The target is a DUF4432 domain-containing protein from Gammaproteobacteria.

Target sequence: MSPVATASALHDVLTNHADYPHDYQIIYHSNFGKPILEEGARFLAPISSISPFNDYAKAGLKTWQTYAGPTKGFDEMVFNIQPLADDNHQTLAAVVNKAGDKGASIQFDTRQLPVLTLWKNTDTEKQGYVTGIEPGTSYAYPVTIEREQKRVKQLQPGASTQFDLTYTLLHSSEQVADVEKKIAAIQGDTKVTEDETPIAKE

Starting nanobody, numbered sequentially along the chain: QVQLVESGGGLVQAGGSLRLSCAASGSPVSKLYVGWYRQAPGKQRDFLAVIYKAGSLDYADSVKGRFTISRDNAKNTAYLQMNSLKVEDTAVYYCAAAYSLRLPTEYWGQGTQVTVSS

Structure prediction before any mutation:
């Protein structure tokens, strides 16, 4: 048997049963904590761009790839990400520990979930030391902003759409290295754009 | 479950000051991101200020230096101190709250009218 990490597949279907078109949005709040999350843990994903959700998150932009240890009085920082994908529109994001021998990854389809929200809540352990790796159809702005930015999708009467995600627990340095290699292959020569201006204010 | 009630609006002359209050119930205000918004007739609702759970603050450029957001955890209330008011500040003012930045703002107060006369 292959020494594949523990994996779980999620398949969601959304159907418009009404007689009129309806808007939809979804964000998958996938949260990860200890023992993966620690000072020096890393966020990994093939991305074309990243920007802070608001002015507050600007201070964390240049260090988006790494996590601080538990920090008293930390307010969450949120980043908007445009992920890159392979020729089959598949991508993945991961969090790995400092040593690179534990982690978790999320594989998803960018046709279904074209954006990624990175949520960092490196508060104290009692208050919540956790990160979110959050594929979605839209960012977490109010719907009016997301509609203006053309990220609100619509289903016609009787139509369906689906969301496919695979969550994988990584428990060896070999498994982490395999994820790093996949991400590097998708990233290729594309440079990451760190845009200090929030996509929208609110 | 969370409820927000604004008060302190009214009529004030240009150059004057008002303090708006946002009384919260159903959750300690210290667990919420609390913001202030306004909507003038015929215009969209505008962001003004937010106080973060740990006490950090952000302001819209249009009010920076004139408006101050604060909170009193013991009274479970957030405030908007508005100084050097202008006629263009005339609007209905709303407080709003959420438990997390990655969630849409879920809880809104009923609004309080502020009218600035010249």
């Amino acid at each position: 048997m292959s020494p594949v990490a523990t994996a779980s597949a999620l398949h969601d279907v959304l159907t418009n049963h009404a007689d009129y078109p309806h808007d939809y949005q979804i964000i998958y709040h996938s949260n990860f904590g200890k023992p993966i999350l620690e000072e020096g843990a890393r966020f990994l994903a093939p991305i074309s761009s990243i920007s802070p959700f608001n002015d507050y998150a600007k201070a964390g932009l240049k260090t988006w790839q790494t996590y601080a240890g538990p920090t008293k009085g930390f307010d969450e920082m949120v980043f908007n990400i445009q992920p890159l994908a392979d020729d089959n529109h598949q991508t993945l994001a991961a969090v790995v520990n400092k040593a690179g021998d534990k982690g978790a990854s999320i594989q998803f389809d960018t046709r279904q979930l074209p954006v990624l929200t990175l949520w960092k809540n490196t508060d104290t352990e009692k208050q919540g030391y956790v990160t979110g790796i959050e594929p979605g159809t839209s960012y977490a702005y109010p719907v009016t902003i997301e509609r203006e930015q053309k990220r609100v999708k619509q289903l016609q009467p009787g139509a369906s759409t689906q969301f496919d995600l695979t969550y994988t627990l990584l428990h060896s340095s070999e498994q982490v290295a395999d994820v790093e290699k996949k991400i590097a292959a998708i990233q290729g020569d594309t440079k990451v754009t760190e845009d200090e201006t929030p996509i929208a204010k609110e | 479950q969370v409820q927000l009630v604004e008060s302190g609006g009214g009529l004030v002359q240009a150059g004057g000051s008002l303090r708006l209050s946002c009384a919260a119930s159903g959750s300690p205000v210290s667990k919420l991101y609390v913001g202030w918004y306004r909507q003038a007739p015929g215009k969209q609702r505008d962001f003004l200020a937010v106080i973060y759970k740990a006490g950090s603050l952000d302001y819209a450029d249009s009010v920076k230096g004139r408006f101050t957001i604060s909170r009193d955890n013991a009274k479970n209330t957030a405030y908007l101190q508005m100084n050097s008011l202008k006629v263009e500040d005339t609007a209905v003012y709303y407080c709003a709250a959420a438990y997390s930045l990655r969630l849409p703002t879920e809880y809104w107060g009923q609004g309080t009218q502020v009218t600035v006369s010249s």

The structures and binding effects here are model predictions, so experiments might show something different.

The first round tried Lys53→Asp in the nanobody's CDR2, and computed binding went down. Lys53 had formed a salt bridge with the target's Glu76 and a backbone hydrogen bond to its Asp75. The variant could not be placed reliably, but an acid facing this acidic pair probably turned attraction into repulsion.

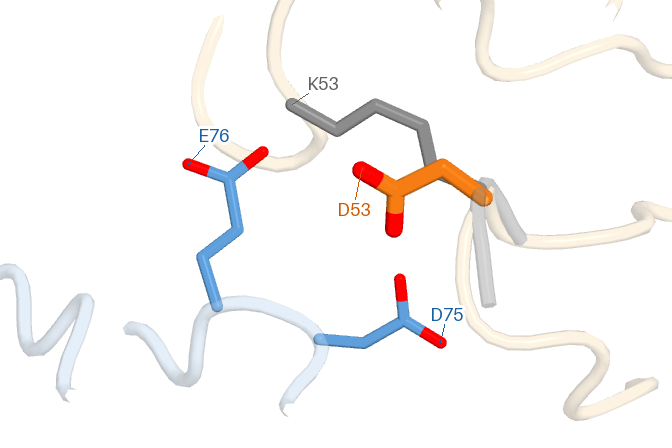
Lys53→Asp overlaid on the earlier pose, with the old side chain in gray, the new one in orange and target Asp75 and Glu76 in blue. Only one of the repeated predictions is pictured each time, with dashes for its possible hydrogen bonds; only those that persist from model to model count as bonds in the text.

With Gly55→Leu/Ser100→Val, computed binding fell sharply from that of the starting design. Gly55 in CDR2 had only grazed target Asp75, while Ser100 in CDR3 had hydrogen bonded to target Glu76. Valine has no hydroxyl to offer, but with paired replacements and no trustworthy pose, neither could be singled out.

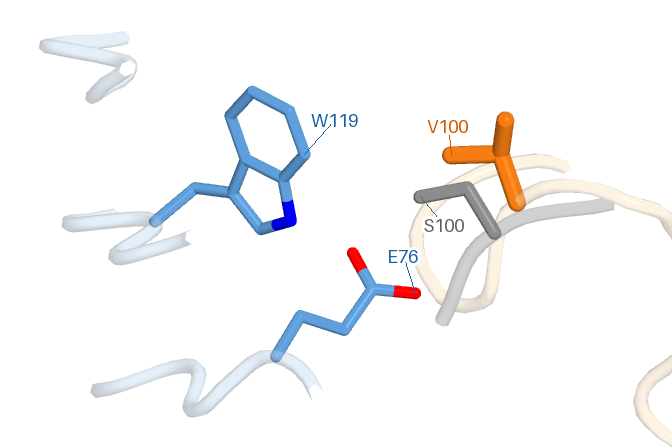
Ser100→Val beside target Glu76 and Trp119.

Ser100→Ile/Arg102→Tyr, both in CDR3, was predicted to be very damaging. Arg102 had rested against the target's His29, Trp119 and Glu134, with a hydrogen bond to Asn31 and a salt bridge to Glu134. No dependable pose emerged. Losing both the arginine's charge and the serine's hydroxyl was a plausible cause.

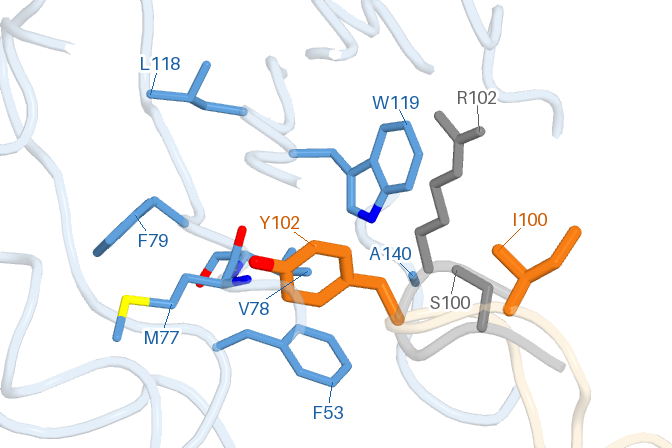
Ser100→Ile/Arg102→Tyr overlaid on the earlier pose, near target Phe53, Val78, Trp119 and Ala140.

Next came Gly55→Lys/Leu101→His, and computed binding dropped steeply. Leu101 in CDR3 had nestled against target Glu76 and Val78, making a backbone hydrogen bond to the former. A polar ring may have suited that spot poorly, though the pose was uncertain and the new lysine could also have contributed.

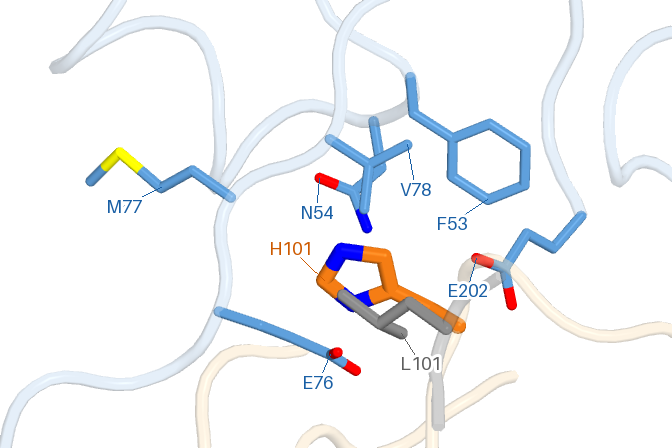
Leu101→His among target Phe53, Glu76 and Val78.

Tyr52→Asp/Gly55→Arg, both in CDR2, lowered computed binding. Tyr52 had hydrogen bonded to the target's Asn54 and lain against its Tyr56 and Asp75. Aspartate gave up those contacts and put a negative charge near Asp75, a likely source of repulsion, while Arg55 found no lasting partner. The binder's Arg102 also lost its bond to target Asn31, and new framework contacts with target Pro142 and Thr144 did not make up the difference.

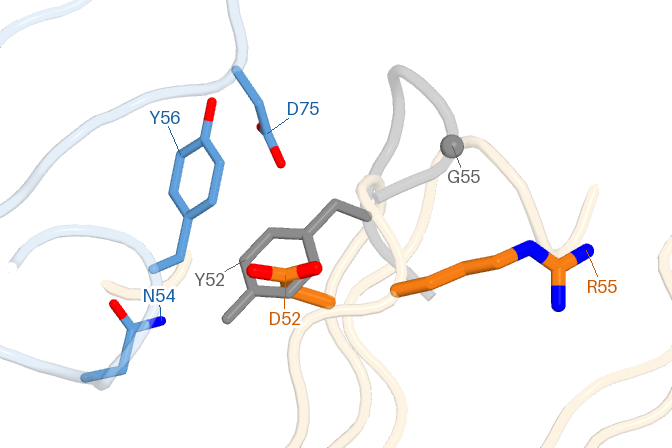
Tyr52→Asp/Gly55→Arg with target Asn54, Tyr56 and Asp75.

On its own, Leu101→Tyr was predicted to be damaging. The larger ring may have fitted badly where leucine had met target Glu76 and Val78, although there was no reliable pose to confirm it.

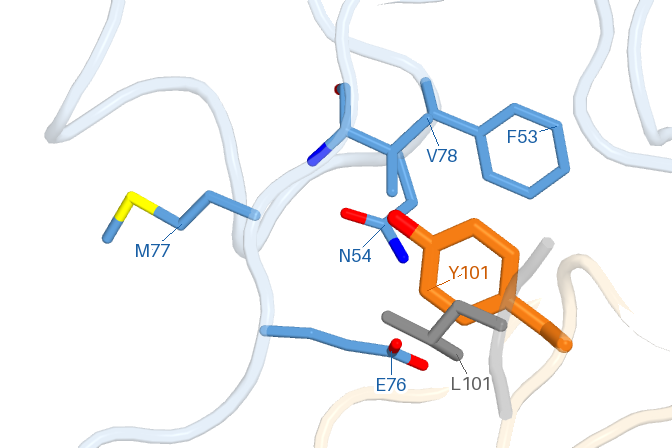
Leu101→Tyr near target Phe53, Glu76 and Val78.

Ser100→Arg/Leu101→Asp left computed binding about the same. Both positions lost their hydrogen bonds to target Glu76. Arg100 instead reached the target's Trp119 and formed a salt bridge with its Glu134, while Asp101 only brushed target His29. The nanobody shifted, picking up target Phe53, Thr144 and Ile145 as its Arg102 let go of target His29 and Asn31. Gains and losses apparently cancelled, and the pair was not kept.

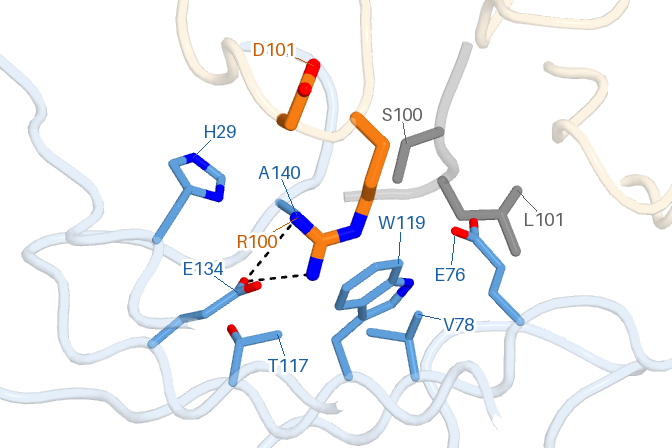
Ser100→Arg/Leu101→Asp with target His29, Glu76, Trp119 and Glu134.

Back in CDR2, Ser56→Ala was predicted to be tolerated. Alanine sat against the target's Tyr56 as serine had, suggesting that this contact did not need the hydroxyl. Extra framework contacts with target Lys201 and Glu202 brought no clear benefit, and serine stayed.

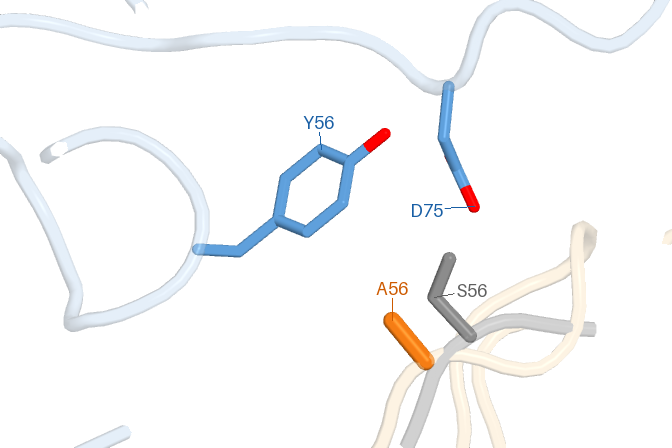
Ser56→Ala beside target Tyr56 and Asp75.

After Ser100→His, computed binding was essentially unchanged. The nanobody took a different pose, in which histidine touched and hydrogen bonded to the target's Asn121 in place of Glu76. The new arrangement seemed only to match the old one, so the starting nanobody remained the best design so far.

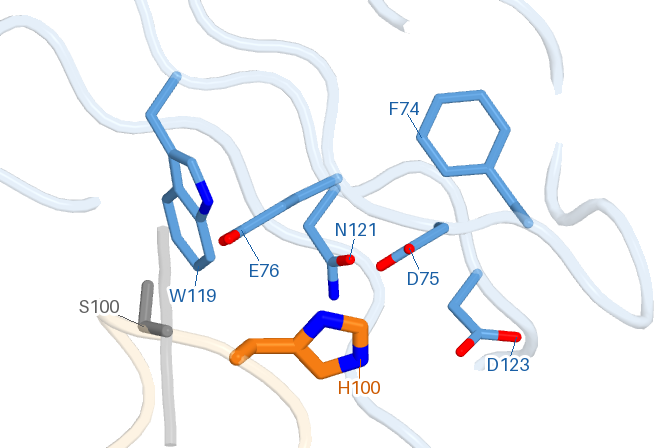
Ser100→His near target Glu76, Trp119 and Asn121.

At the same position, Ser100→Tyr sent computed binding down. Serine's hydrogen bond to target Glu76 had no clear successor, since the variant's placement was uncertain. Bulk alone was a weak explanation, given that histidine had been tolerated. Perhaps tyrosine found no comparable alternative arrangement.

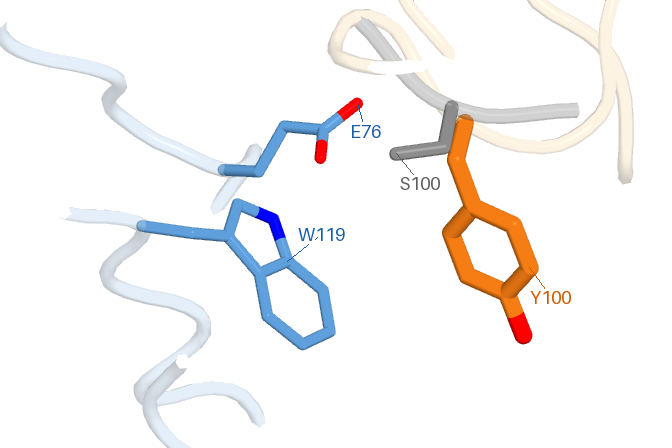
Ser100→Tyr beside target Glu76 and Trp119.

Arg102→Ile was predicted to be severely damaging. A short, branched hydrocarbon could supply neither the salt bridge to target Glu134 nor the hydrogen bond to target Asn31. No convincing pose was found, but this single replacement suggested that arginine's charge and reach mattered greatly.

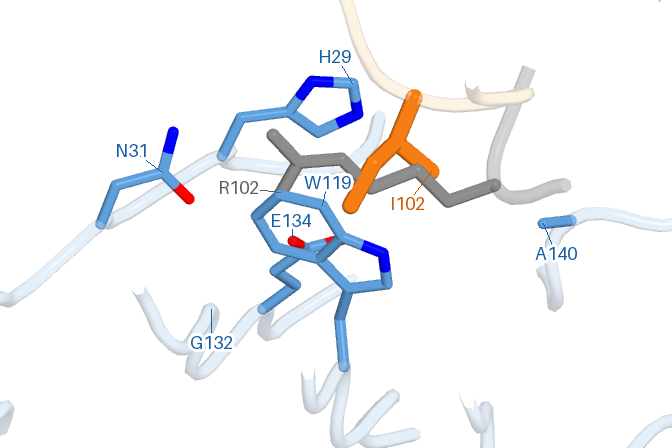
Arg102→Ile among target His29, Asn31, Trp119 and Glu134.

With Ala98→Arg/Leu101→Ile in CDR3, computed binding went up. Ala98 had lacked a stable target contact, whereas arginine reached a salt bridge with target Glu202. Ile101 preserved leucine's contacts with the target's Glu76 and Val78 and added Phe53, a natural partner for a hydrophobic side chain. Framework residues Tyr37 and Phe47 also engaged target Glu202, and the binder's Arg102 traded target His29 for Val78. Either replacement could have driven the gain, and both were carried forward.

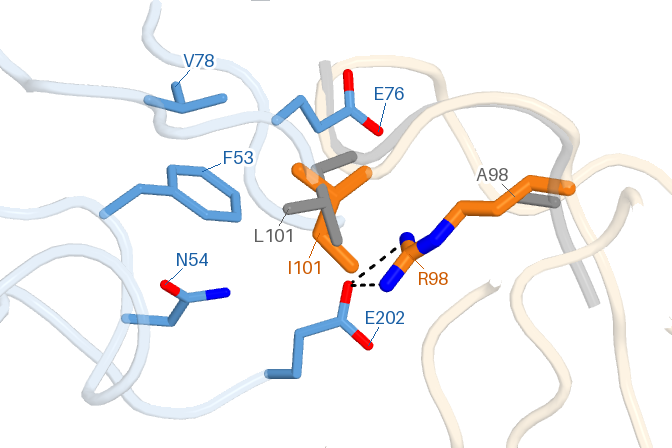
Ala98→Arg/Leu101→Ile with target Phe53, Glu76, Val78 and Glu202.

On that new background, Tyr52→Arg was predicted to be advantageous. Arginine gave up tyrosine's contacts with target Asn54 and Asp75, but still lay against target Tyr56 and added a salt bridge to target Glu202. The binder's Arg98 lost its own bridge to Glu202 and hydrogen bonded to the backbone of target Ala140. A long, positive side chain probably suited a patch that was both aromatic and acidic. This became the best design so far.

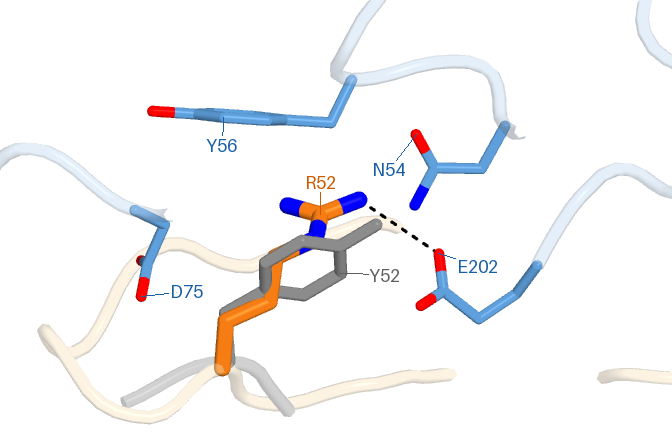
Tyr52→Arg among target Asn54, Tyr56, Asp75 and Glu202.

Gly55→Arg/Ser100→Gln brought a large drop in computed binding. Arg55 again had no consistent partner, and Gln100 merely skimmed target Glu76 and Trp119, without serine's hydrogen bond. The binder's Ala54 also came away from target Gly73. The lost bond, or the loss of glycine's backbone freedom in CDR2, could have been responsible.

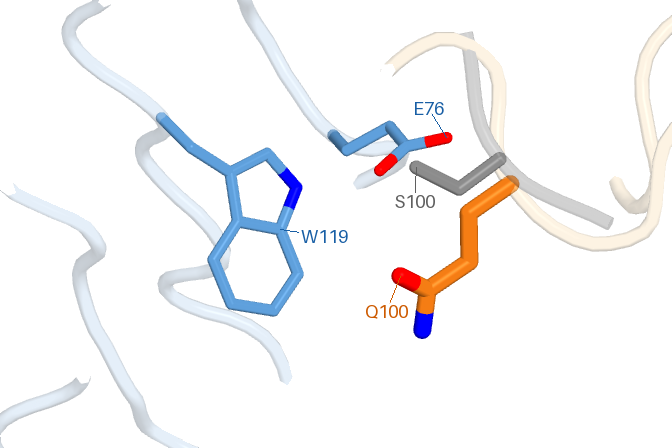
Ser100→Gln beside target Glu76 and Trp119.

The next round tried Arg52→Val/Lys53→Arg, which was predicted to be strongly damaging. Valine lost arginine's hold on the target's Tyr56 and Glu202, leaving only glancing contact with its Asn54 and Asp75. Arg53 gained salt bridges to target Asp75 and Glu76, but these apparently could not compensate.

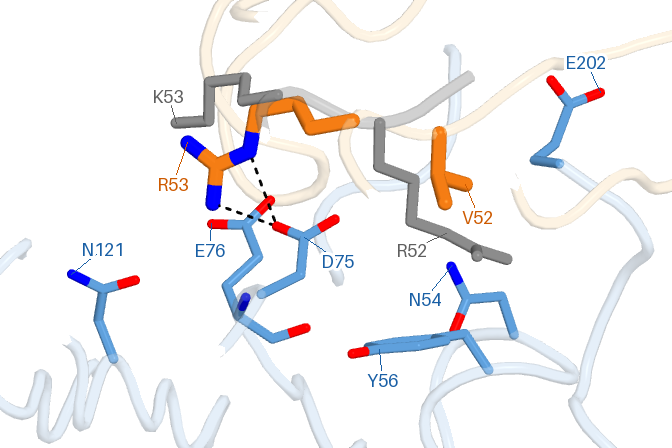
Arg52→Val/Lys53→Arg with target Tyr56, Asp75, Glu76 and Glu202.

With Lys53→Arg alone, computed binding held level with the best design so far. Arginine retained the backbone hydrogen bond to target Asp75 and made a salt bridge to target Glu76, which lysine no longer formed in this background. Either positive residue seemed to serve, pointing to Arg52→Val as the likely cause of the previous drop. Lysine stayed.

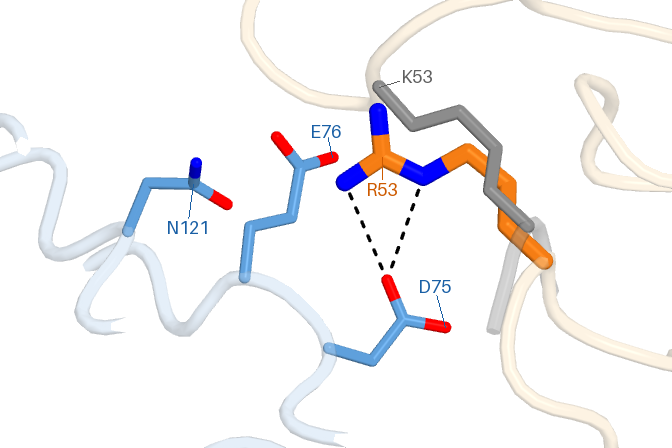
Lys53→Arg near target Asp75, Glu76 and Asn121.

In CDR1, Tyr33→Val raised computed binding. Tyrosine had leaned on target Glu76 and hydrogen bonded to it, while valine hardly reached it, so the local contacts did not explain the gain. Elsewhere, the binder's Ser56 regained target Tyr56 and made a backbone hydrogen bond to target Asp75. The binder's Asp58 lost both an unfavorable approach to target Asp55 and a salt bridge to target Lys201. The smaller side chain may have let CDR2 settle more comfortably, and it was kept.

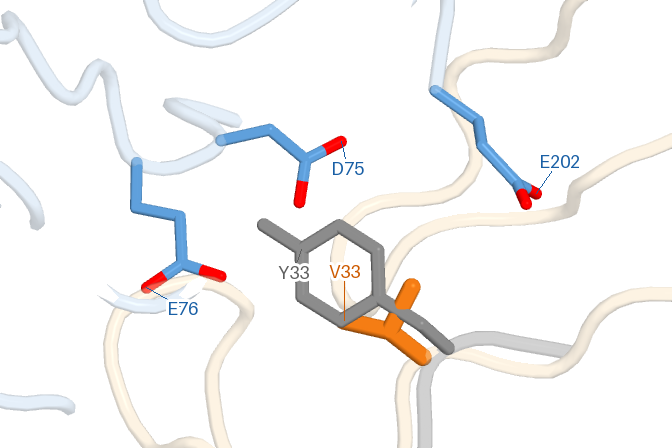
Tyr33→Val with target Asp75, Glu76 and Glu202.

The best design overall carried Tyr33→Val/Tyr52→Arg/Ala98→Arg/Leu101→Ile. Its computed binding was far above that of the start, and its interface was predicted with confidence.

Final sequence: QVQLVESGGGLVQAGGSLRLSCAASGSPVSKLVVGWYRQAPGKQRDFLAVIRKAGSLDYADSVKGRFTISRDNAKNTAYLQMNSLKVEDTAVYYCAARYSIRLPTEYWGQGTQVTVSS

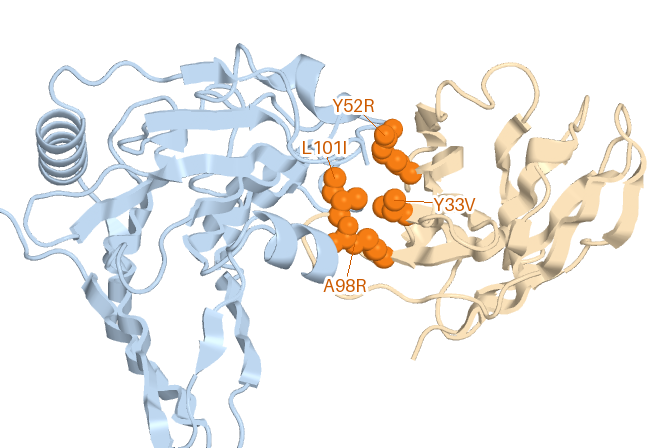
The final complex, with the target in pale blue, the nanobody in pale orange and the side chains that differ from the start as orange spheres.

The predictions favored a binder that met this target's acidic surface with hydrogen bonds and well-placed positive charge. In CDR2, binder residues 53 to 56 held target Asp75 through backbone hydrogen bonds. Position 52 did best with arginine, which ended up against target Tyr56 and Asp75, although its bridge to Glu202 did not persist. Position 53 accepted lysine or arginine, and position 56 tolerated alanine in the starting design. In CDR1, valine was preferred to tyrosine at 33.

In CDR3, the favored arrangement had Ser100 hydrogen bonding to target Glu76, an aliphatic side chain at 101 against target Phe53 and Val78, and Arg102 lying on target Trp119 while pairing with target Glu134. Arg98 and Ile101 were supported only as a pair.

The predictions argued against acids in CDR2 facing target Asp75 and Glu76, valine at 52, tyrosine at 100 or 101, and the loss of Arg102. Replacements of Ser100 were tolerated only when the pose changed. Every variant that replaced Gly55 also lowered computed binding, but each carried a second replacement, so keeping that glycine was the cautious reading.